# Side-chain changes at the interface of a minibinder and a ricin B lectin domain

The target is a ricin B lectin domain-containing protein from Streptomyces sp. NRRL F-5755.

Target sequence: MTLAFLFRHQKSGLFLGVQGDSKDPSKLTELQGLRPLSGLAAQTWILSSAGAGDVFEAHARNRHSGLYLNVVDYNSEPGAAVEQWNFQDTNRPELAKNFKVWRIEPAGIGSVAVKNRKSGLYLTPRGFNGTEKAVVEQQPLAKEGDPNRDSQLWQLIPVGAGLGDLKAVLGG

Starting binder sequence: MTLKELIKKLKNLGGFKDDDEVLKLLIEAQAEGLKSDNPKEREKIIAKFIVEKFKDGDKDKIFELVTEVIEDHLTYLS

Backbone model:
């Protein structure tokens, strides 16, 4: 089961993409203005189920590059940048797979927080602000009521196939 | 229905000339609809948001047609 989404940063209205709309591994993710239809694939993330649990867990593959949302160097520390990277790593196959699993956690009406299964940290634009080209990194989830929490919320806007998970995401 | 097919239907109904204009409208409408946790209210919010951006025509008639297209799309969004 696969679904394709834009990840819209709720606070800024900007979208998760890859620097330069690159197809290359190791390129960092960033906040971007919405691409035209001809370039929309570069901001489209195909989610496929990657685990069993009480919260949706998925690998997120960029439709343009075919590469996966990952934390640079499999780093568990706050502030590590989020990139696109190869799915497999023959030297560290289990670590590589686990760092590409993202938990989609409900975080209010129509919003989600996106947690890396391995690090336990959340998809966050650097500095907790929403400007074009801000690098997206991982950070601890700010507590309820903290203004920084708003910068860690995302809207998954469907733009692809896969009906069952779409209803679950939209609350239907 | 695919995203491209939906964009074509909305473009025809609204008289828009630019696929990217319709794309932006659809994305903004869906984001507005996400502010409701009731699936049927979400569909109505999306349809109303889209119809309010139509450049001319009978808005009640356009709302009816857009609602049919959006209901189909939201059930089987590709």
């Amino acid at each position: 089961m696969t679904l394709a989404f834009l990840f819209r940063h709720q606070k800024s209205g900007l979208f998760l993409g890859v620097q330069g709309d690159s197809k290359d591994p190791s390129k960092l993710t960033e906040l971007q203005g919405l691409r035209p239809l001809s370039g929309l694939a570069a901001q489209t993330w195909i989610l496929s189920s990657a685990g069993a649990g009480d919260v949706f867990e998925a690998h997120a593959r960029n439709r343009h590059s075919g590469l996966y949302l990952n934390v640079v160097d499999y780093n568990s520390e706050p502030g590590a940048a989020v990139e696109q990277w190869n799915f497999q790593d023959t030297n560290r196959p289990e670590l590589a797979k686990n760092f590409k699993v993202w938990r989609i956690e409900p975080a209010g009406i129509g919003s989600v927080a996106v947690k890396n299964r391995k690090s336990g940290l959340y998809l966050t634009p650097r500095g907790f602000n929403g400007t074009e080209k801000a690098v997206v990194e991982q950070q601890p989830l700010a507590k309820e009521g903290d203004p920084n929490r708003d910068s860690q919320l995302w809207q998954l806007i469907p733009v692809g196939a896969g009906l069952g998970d779409l209803k679950a995401v939209l609350g239907g | 229905m695919t995203l491209k097919e939906l964009i074509k239907k909305l473009k025809n109904l609204g008289g828009f000339k630019d696929d990217d204009e319709v794309l932006k409208l659809l994305i903004e409408a869906q984001a507005e609809g996400l502010k409701s946790d009731n699936p049927k209210e979400r569909e109505k919010i999306i349809a109303k948001f889209i119809v309010e951006k139509f450049k001319d025509g009978d808005k009640d008639k356009i709302f009816e047609l857009v609602t049919e297209v959006i209901e189909d799309h939201l059930t089987y969004l590709s």

All structures and binding effects described here are computed estimates, which only experiments could confirm.

## The second helix and the loops

Round 1 combines D20E and L34I, both in the binder's second helix. Asp20 lies against target Pro36 and hydrogen-bonds to the backbone of target Leu37, while binder Leu34 forms a backbone hydrogen bond with target Gly110. Predicted affinity after these mutations stands far below that of the starting design, the initial reference. No reliable bound arrangement emerges. The longer glutamate may misplace the hydrogen bond, and β-branched isoleucine may suit the helix less well, but their effects cannot be separated.

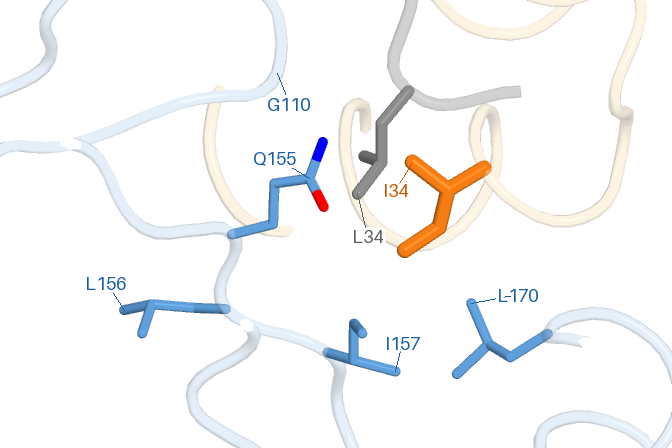
L34I near target Gly110, Gln155 and Ile157, with the old side chain gray, the new one orange and target residues blue. Dashes in these pictures mark polar contacts in a single prediction; the discussion ignores those that don't recur across predictions.

Round 2 introduces L23P, D37P and L77Y. Binder Leu23, in the second helix, rests on target Leu37 and Leu40. Of the binder's loop residues, Asp37 grazes target Ile109 and Leu77 brushes the stretch from Gly160 to Leu163. Relative to the reference, the variant is predicted to be a much poorer binder, again without a dependable pose. Proline at 23 is a plausible cause, since it cannot donate the backbone hydrogen bond a helix needs.

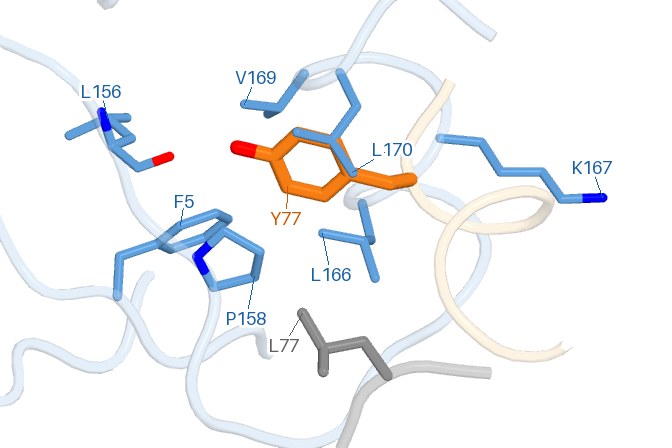
L77Y, with the variant laid onto the earlier pose, near target Phe5, Leu156 and Pro158.

## The C-terminus and the helical contacts

Round 3 makes S78I at the binder's last residue, where serine has no persistent target contact. Following this mutation, the modelled complex is more stable, and the variant becomes the reference. Ile78 has no persistent contact either, but the pose shifts: binder Ala31 gains a backbone hydrogen bond to target Gln155, and binder Leu34 settles against Gly110. The benefit therefore seems indirect.

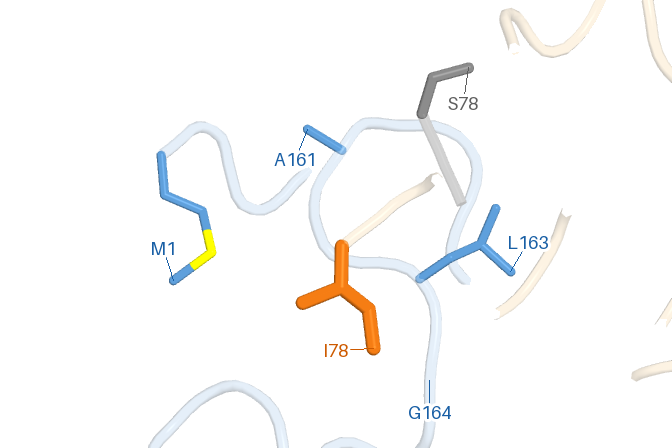
S78I, with the old binder laid onto the new pose, near target Ala161, Leu163 and Gly164.

Round 4 tests L23M, replacing the leucine that rests on target Leu37 and Leu40. Computed affinity falls below that of the reference. Methionine keeps both partners and also reaches target Leu34 and Pro36, so wider contact does not by itself help. Its flexible chain may cost more to order, or fit this nonpolar patch less snugly than leucine.

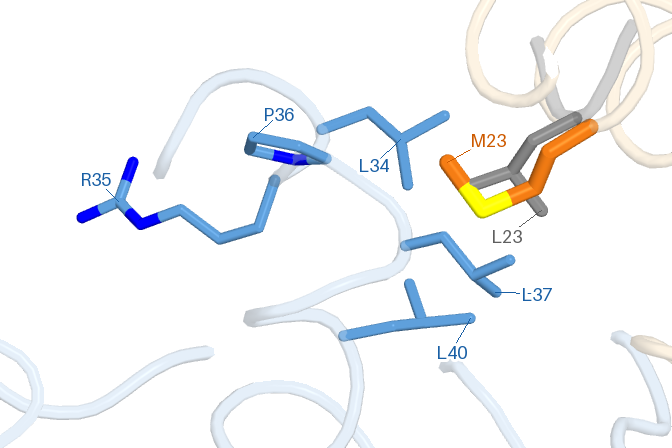
L23M among target Leu34, Pro36, Leu37 and Leu40.

Round 5 brings I62V and D72K in the fourth helix together with Y76F in the tail. None of the original residues touches the target consistently. Relative to the reference, these mutations yield a better predicted binder, and all three are carried forward. Phe76 now lies against target Pro158, while Val62 and Lys72 form no lasting contacts. Binder Leu23 gains target Pro36, and binder Leu34 loses its hydrogen bond to Gly110. Aromatic rings pair well with proline, which makes Phe76 a likely contributor, though it is not tested alone.

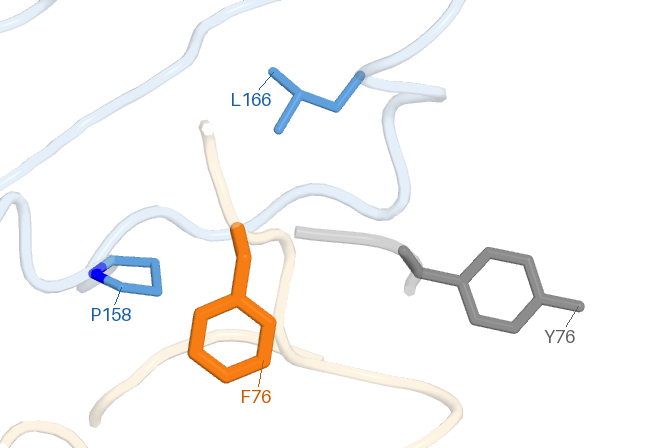
Y76F, with the old binder laid onto the new pose, beside target Pro158 and Leu166.

Round 6 makes H73M in the fourth helix, where histidine only skims target Leu163. Following this mutation, the complex is predicted to be less stable. Met73 brushes target Pro158 instead, the pose moves, and binder Leu23 loses target Pro36. Methionine may draw the binder away from a better seating.

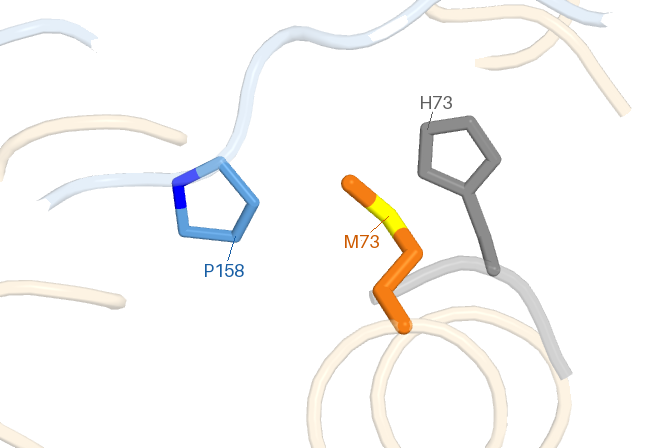
H73M, with the old binder laid onto the new pose, near target Pro158.

## The first helix and the patch around target Leu37

Round 7 pairs L3F with T67V. Leu3, in the first helix, contacts target Val159, whereas Thr67, in the fourth, has no regular partner on the target. Predicted affinity rises above that of the reference, and the variant takes its place. Phe3 keeps Val159 and extends to target Leu37 and Leu40, while Val67 makes no steady contact. Binder Leu23 also gains target Leu34, and Ile78 meets target Phe56. The larger ring plausibly bridges neighbouring hydrophobic surfaces, although T67V may contribute too.

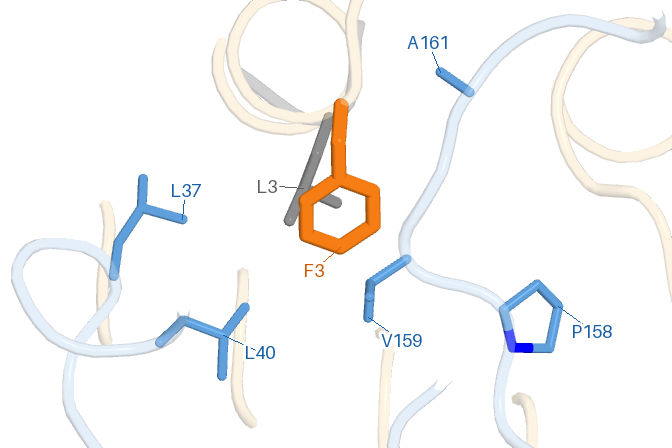
L3F among target Leu37, Leu40 and Val159.

Round 8 combines L23A, H73M and L74F. Binder Leu23 now covers target Leu34, Pro36, Leu37 and Leu40, His73 lightly touches Gly160 to Gly162, and Leu74, in the tail, sits on Pro158. Relative to the reference, the variant is expected to bind far more poorly. Ala23 retains only target Leu37, and Met73 occupies Pro158 while Phe74 loses it. Binder Lys24 gains target Leu34, but Phe3 parts from target Leu37 and Leu40, and Lys4 from Leu37. Lost hydrophobic burial probably matters, though no single mutation can be blamed.

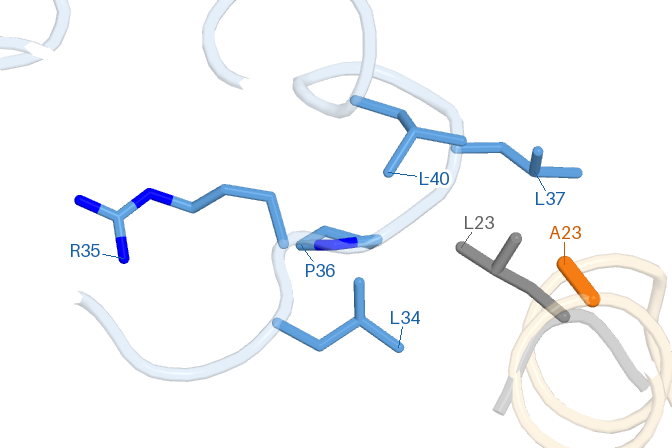
L23A facing target Leu34, Pro36, Leu37 and Leu40.

Round 9 joins D37K to H73M. Binder Asp37 is at the fringe of target Ile109, and His73 at that of Gly160 to Gly162. Following these mutations, the computed complex is much less stable. Lys37 rests on Ile109, and both Met73 and Leu77 contact target Pro158. The pose shifts, and binder Phe3 and Lys4 shed the same contacts as in round 8. The gains apparently fail to offset the loosened first helix.

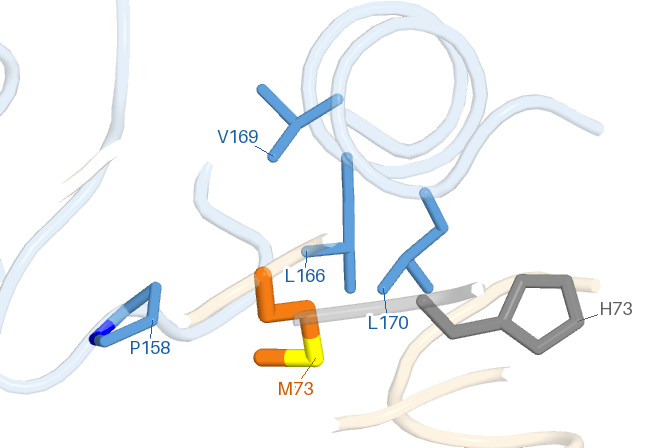
H73M, with the old binder laid onto the new pose, near target Pro158, Leu166, Val169 and Leu170.

Round 10 makes D19E and L23A in the second helix. Asp19 lies against target Leu37, and Leu23 spans the patch from target Leu34 to Leu40. Modelled affinity stands below that of the reference. Glu19 merely grazes target Leu37, which is also the only partner left to Ala23. Binder Lys24 again reaches target Leu34, while Phe3 and Lys4 withdraw from the patch. Since this happens with His73 intact, Leu23 may help seat the first helix, though D19E clouds that inference.

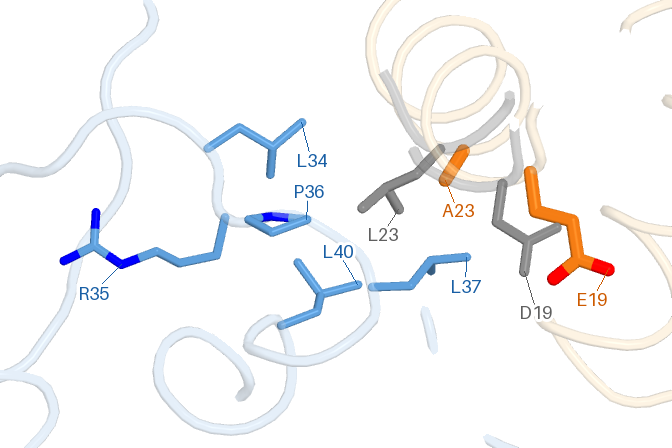
D19E and L23A beside target Leu34, Pro36, Leu37 and Leu40.

## The fourth helix, the loops and the surface around target Pro158

Round 11 combines I46T, in the third helix, with I70M and H73M. Neither isoleucine contacts the target steadily, and His73 skims Gly160 to Gly162. Relative to the reference, the result is a far poorer predicted binder. Thr46 and Met70 gain no lasting partners, while Met73 lies on target Pro158. In the shifted pose, binder Phe76 loses Pro158 and Phe3 loses target Leu37 and Leu40. Methionine may be displacing Phe76, and replacing the isoleucines could also disturb the binder's fold.

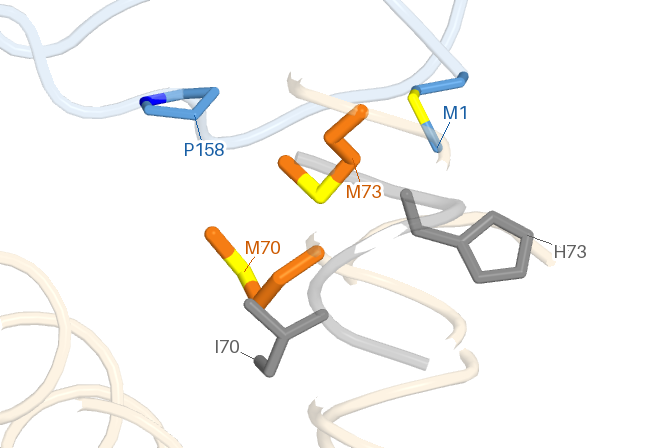
I70M and H73M, with the old binder laid onto the new pose, near target Met1 and Pro158.

Round 12 tests K17E and D37K, both in binder loops. Lys17 has no sustained target contact, and Asp37 just reaches target Ile109. Following these mutations, the complex is predicted to be about equally stable, and the reference is retained. Glu17 stays uninvolved, Lys37 leans on Ile109, and binder Ile78 loses target Phe56. Both positions appear tolerant of charge reversal, which points to H73M as the main liability in round 9.

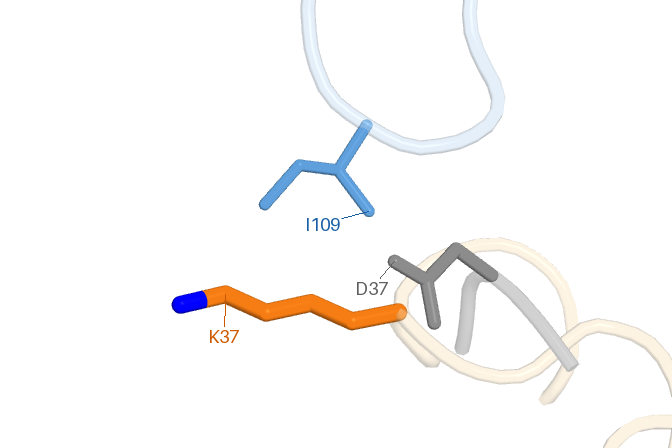
D37K beside target Ile109.

Round 13 pairs H73M with L77N. His73 borders target Gly160 to Gly162, while Leu77 now nestles among target Phe5, Val55, Phe56 and Ile104. Predicted affinity lies far below that of the reference. Met73 only brushes target Pro158, and Asn77 holds no steady contact. Binder Phe3 loses target Leu37 and Leu40, and Leu23 loses target Leu34. A polar amide is ill suited to the nonpolar pocket, but H73M could account for much of the decline.

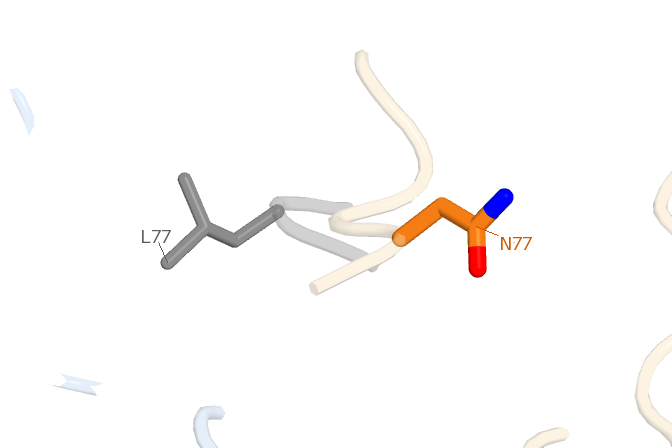
L77N, with the old binder laid onto the new pose and no target residue close enough to be drawn.

Round 14 introduces D20V, L34F and K72E. Binder Asp20 contacts target Pro36 and hydrogen-bonds to the Leu37 backbone, binder Leu34 adjoins target Gln155, and Lys72 grazes Leu163. Relative to the reference, the variant is computed to be a much poorer binder, with no trustworthy pose. Valine's side chain cannot hydrogen-bond, and phenylalanine may crowd its site. As in round 1, positions 20 and 34 change together, so either could be responsible.

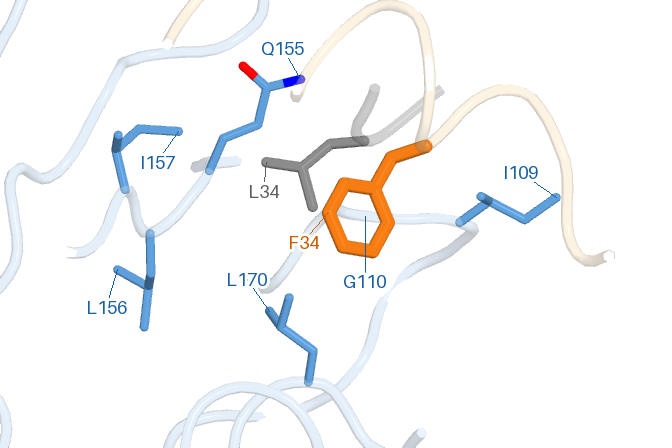
L34F near target Ile109, Gly110, Gln155 and Ile157.

Round 15 applies H73M alone to the current reference, whose histidine lightly touches target Gly160 to Gly162. Following this mutation, the modelled complex is far less stable. Met73 engages target Pro158 and Leu166, but the pose shifts, binder Phe3 leaves target Leu37 and Leu40, and Gln30 loses its hydrogen bond to the Pro158 backbone. Together with round 6, this suggests that methionine's attraction to Pro158 comes at the expense of more valuable interactions.

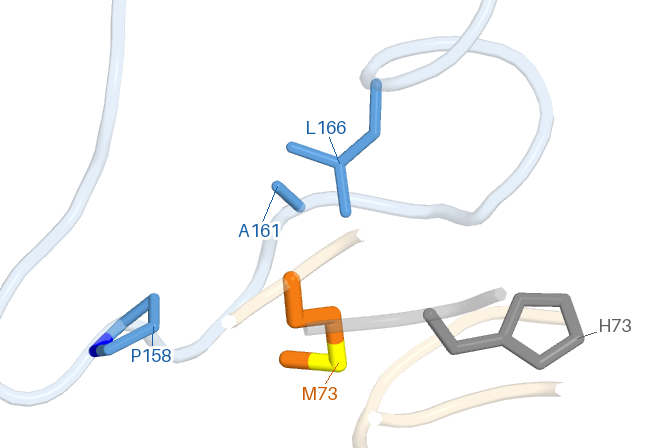
H73M, with the old binder laid onto the new pose, near target Pro158, Ala161 and Leu166.

## The interface as a whole

The best design is the reference established in round 7, carrying L3F, I62V, T67V, D72K, Y76F and S78I. It is predicted to bind far better than the starting design, and its interface is modelled with confidence.

Final binder sequence: MTFKELIKKLKNLGGFKDDDEVLKLLIEAQAEGLKSDNPKEREKIIAKFIVEKFKDGDKDKVFELVVEVIEKHLTFLI

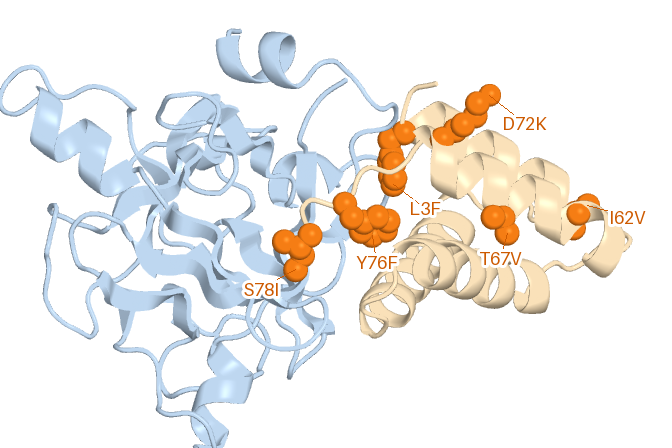
The final complex, with the target pale blue, the binder pale orange and side chains that differ from the start as orange spheres.

The predictions favor hydrophobic coverage of the patch around target Leu37 and Leu40, with phenylalanine at binder position 3 and leucine at 23, flanked by Lys4, Asp19 and the hydrogen-bonding Asp20. The rest of the second helix is unchanged in the best design: Ile27 meets target Leu6, Phe15, Leu34 and Ile157, Gln30 hydrogen-bonds to the Pro158 backbone, and Ala31 and Leu34 engage target Gln155. In the tail, the models favor nonpolar side chains, with Leu74 and Phe76 on target Pro158, Leu77 in the pocket by Phe5 and Ile104, and Ile78 against Phe56 and Gly110 to Val112.

The predictions argue most directly against methionine at binder positions 23 and 73. Evidence from combined mutations also cautions against proline or alanine at 23, asparagine at 77, and altering 20 and 34 together. An added contact appears worthwhile only when the existing helix and tail interactions largely survive it.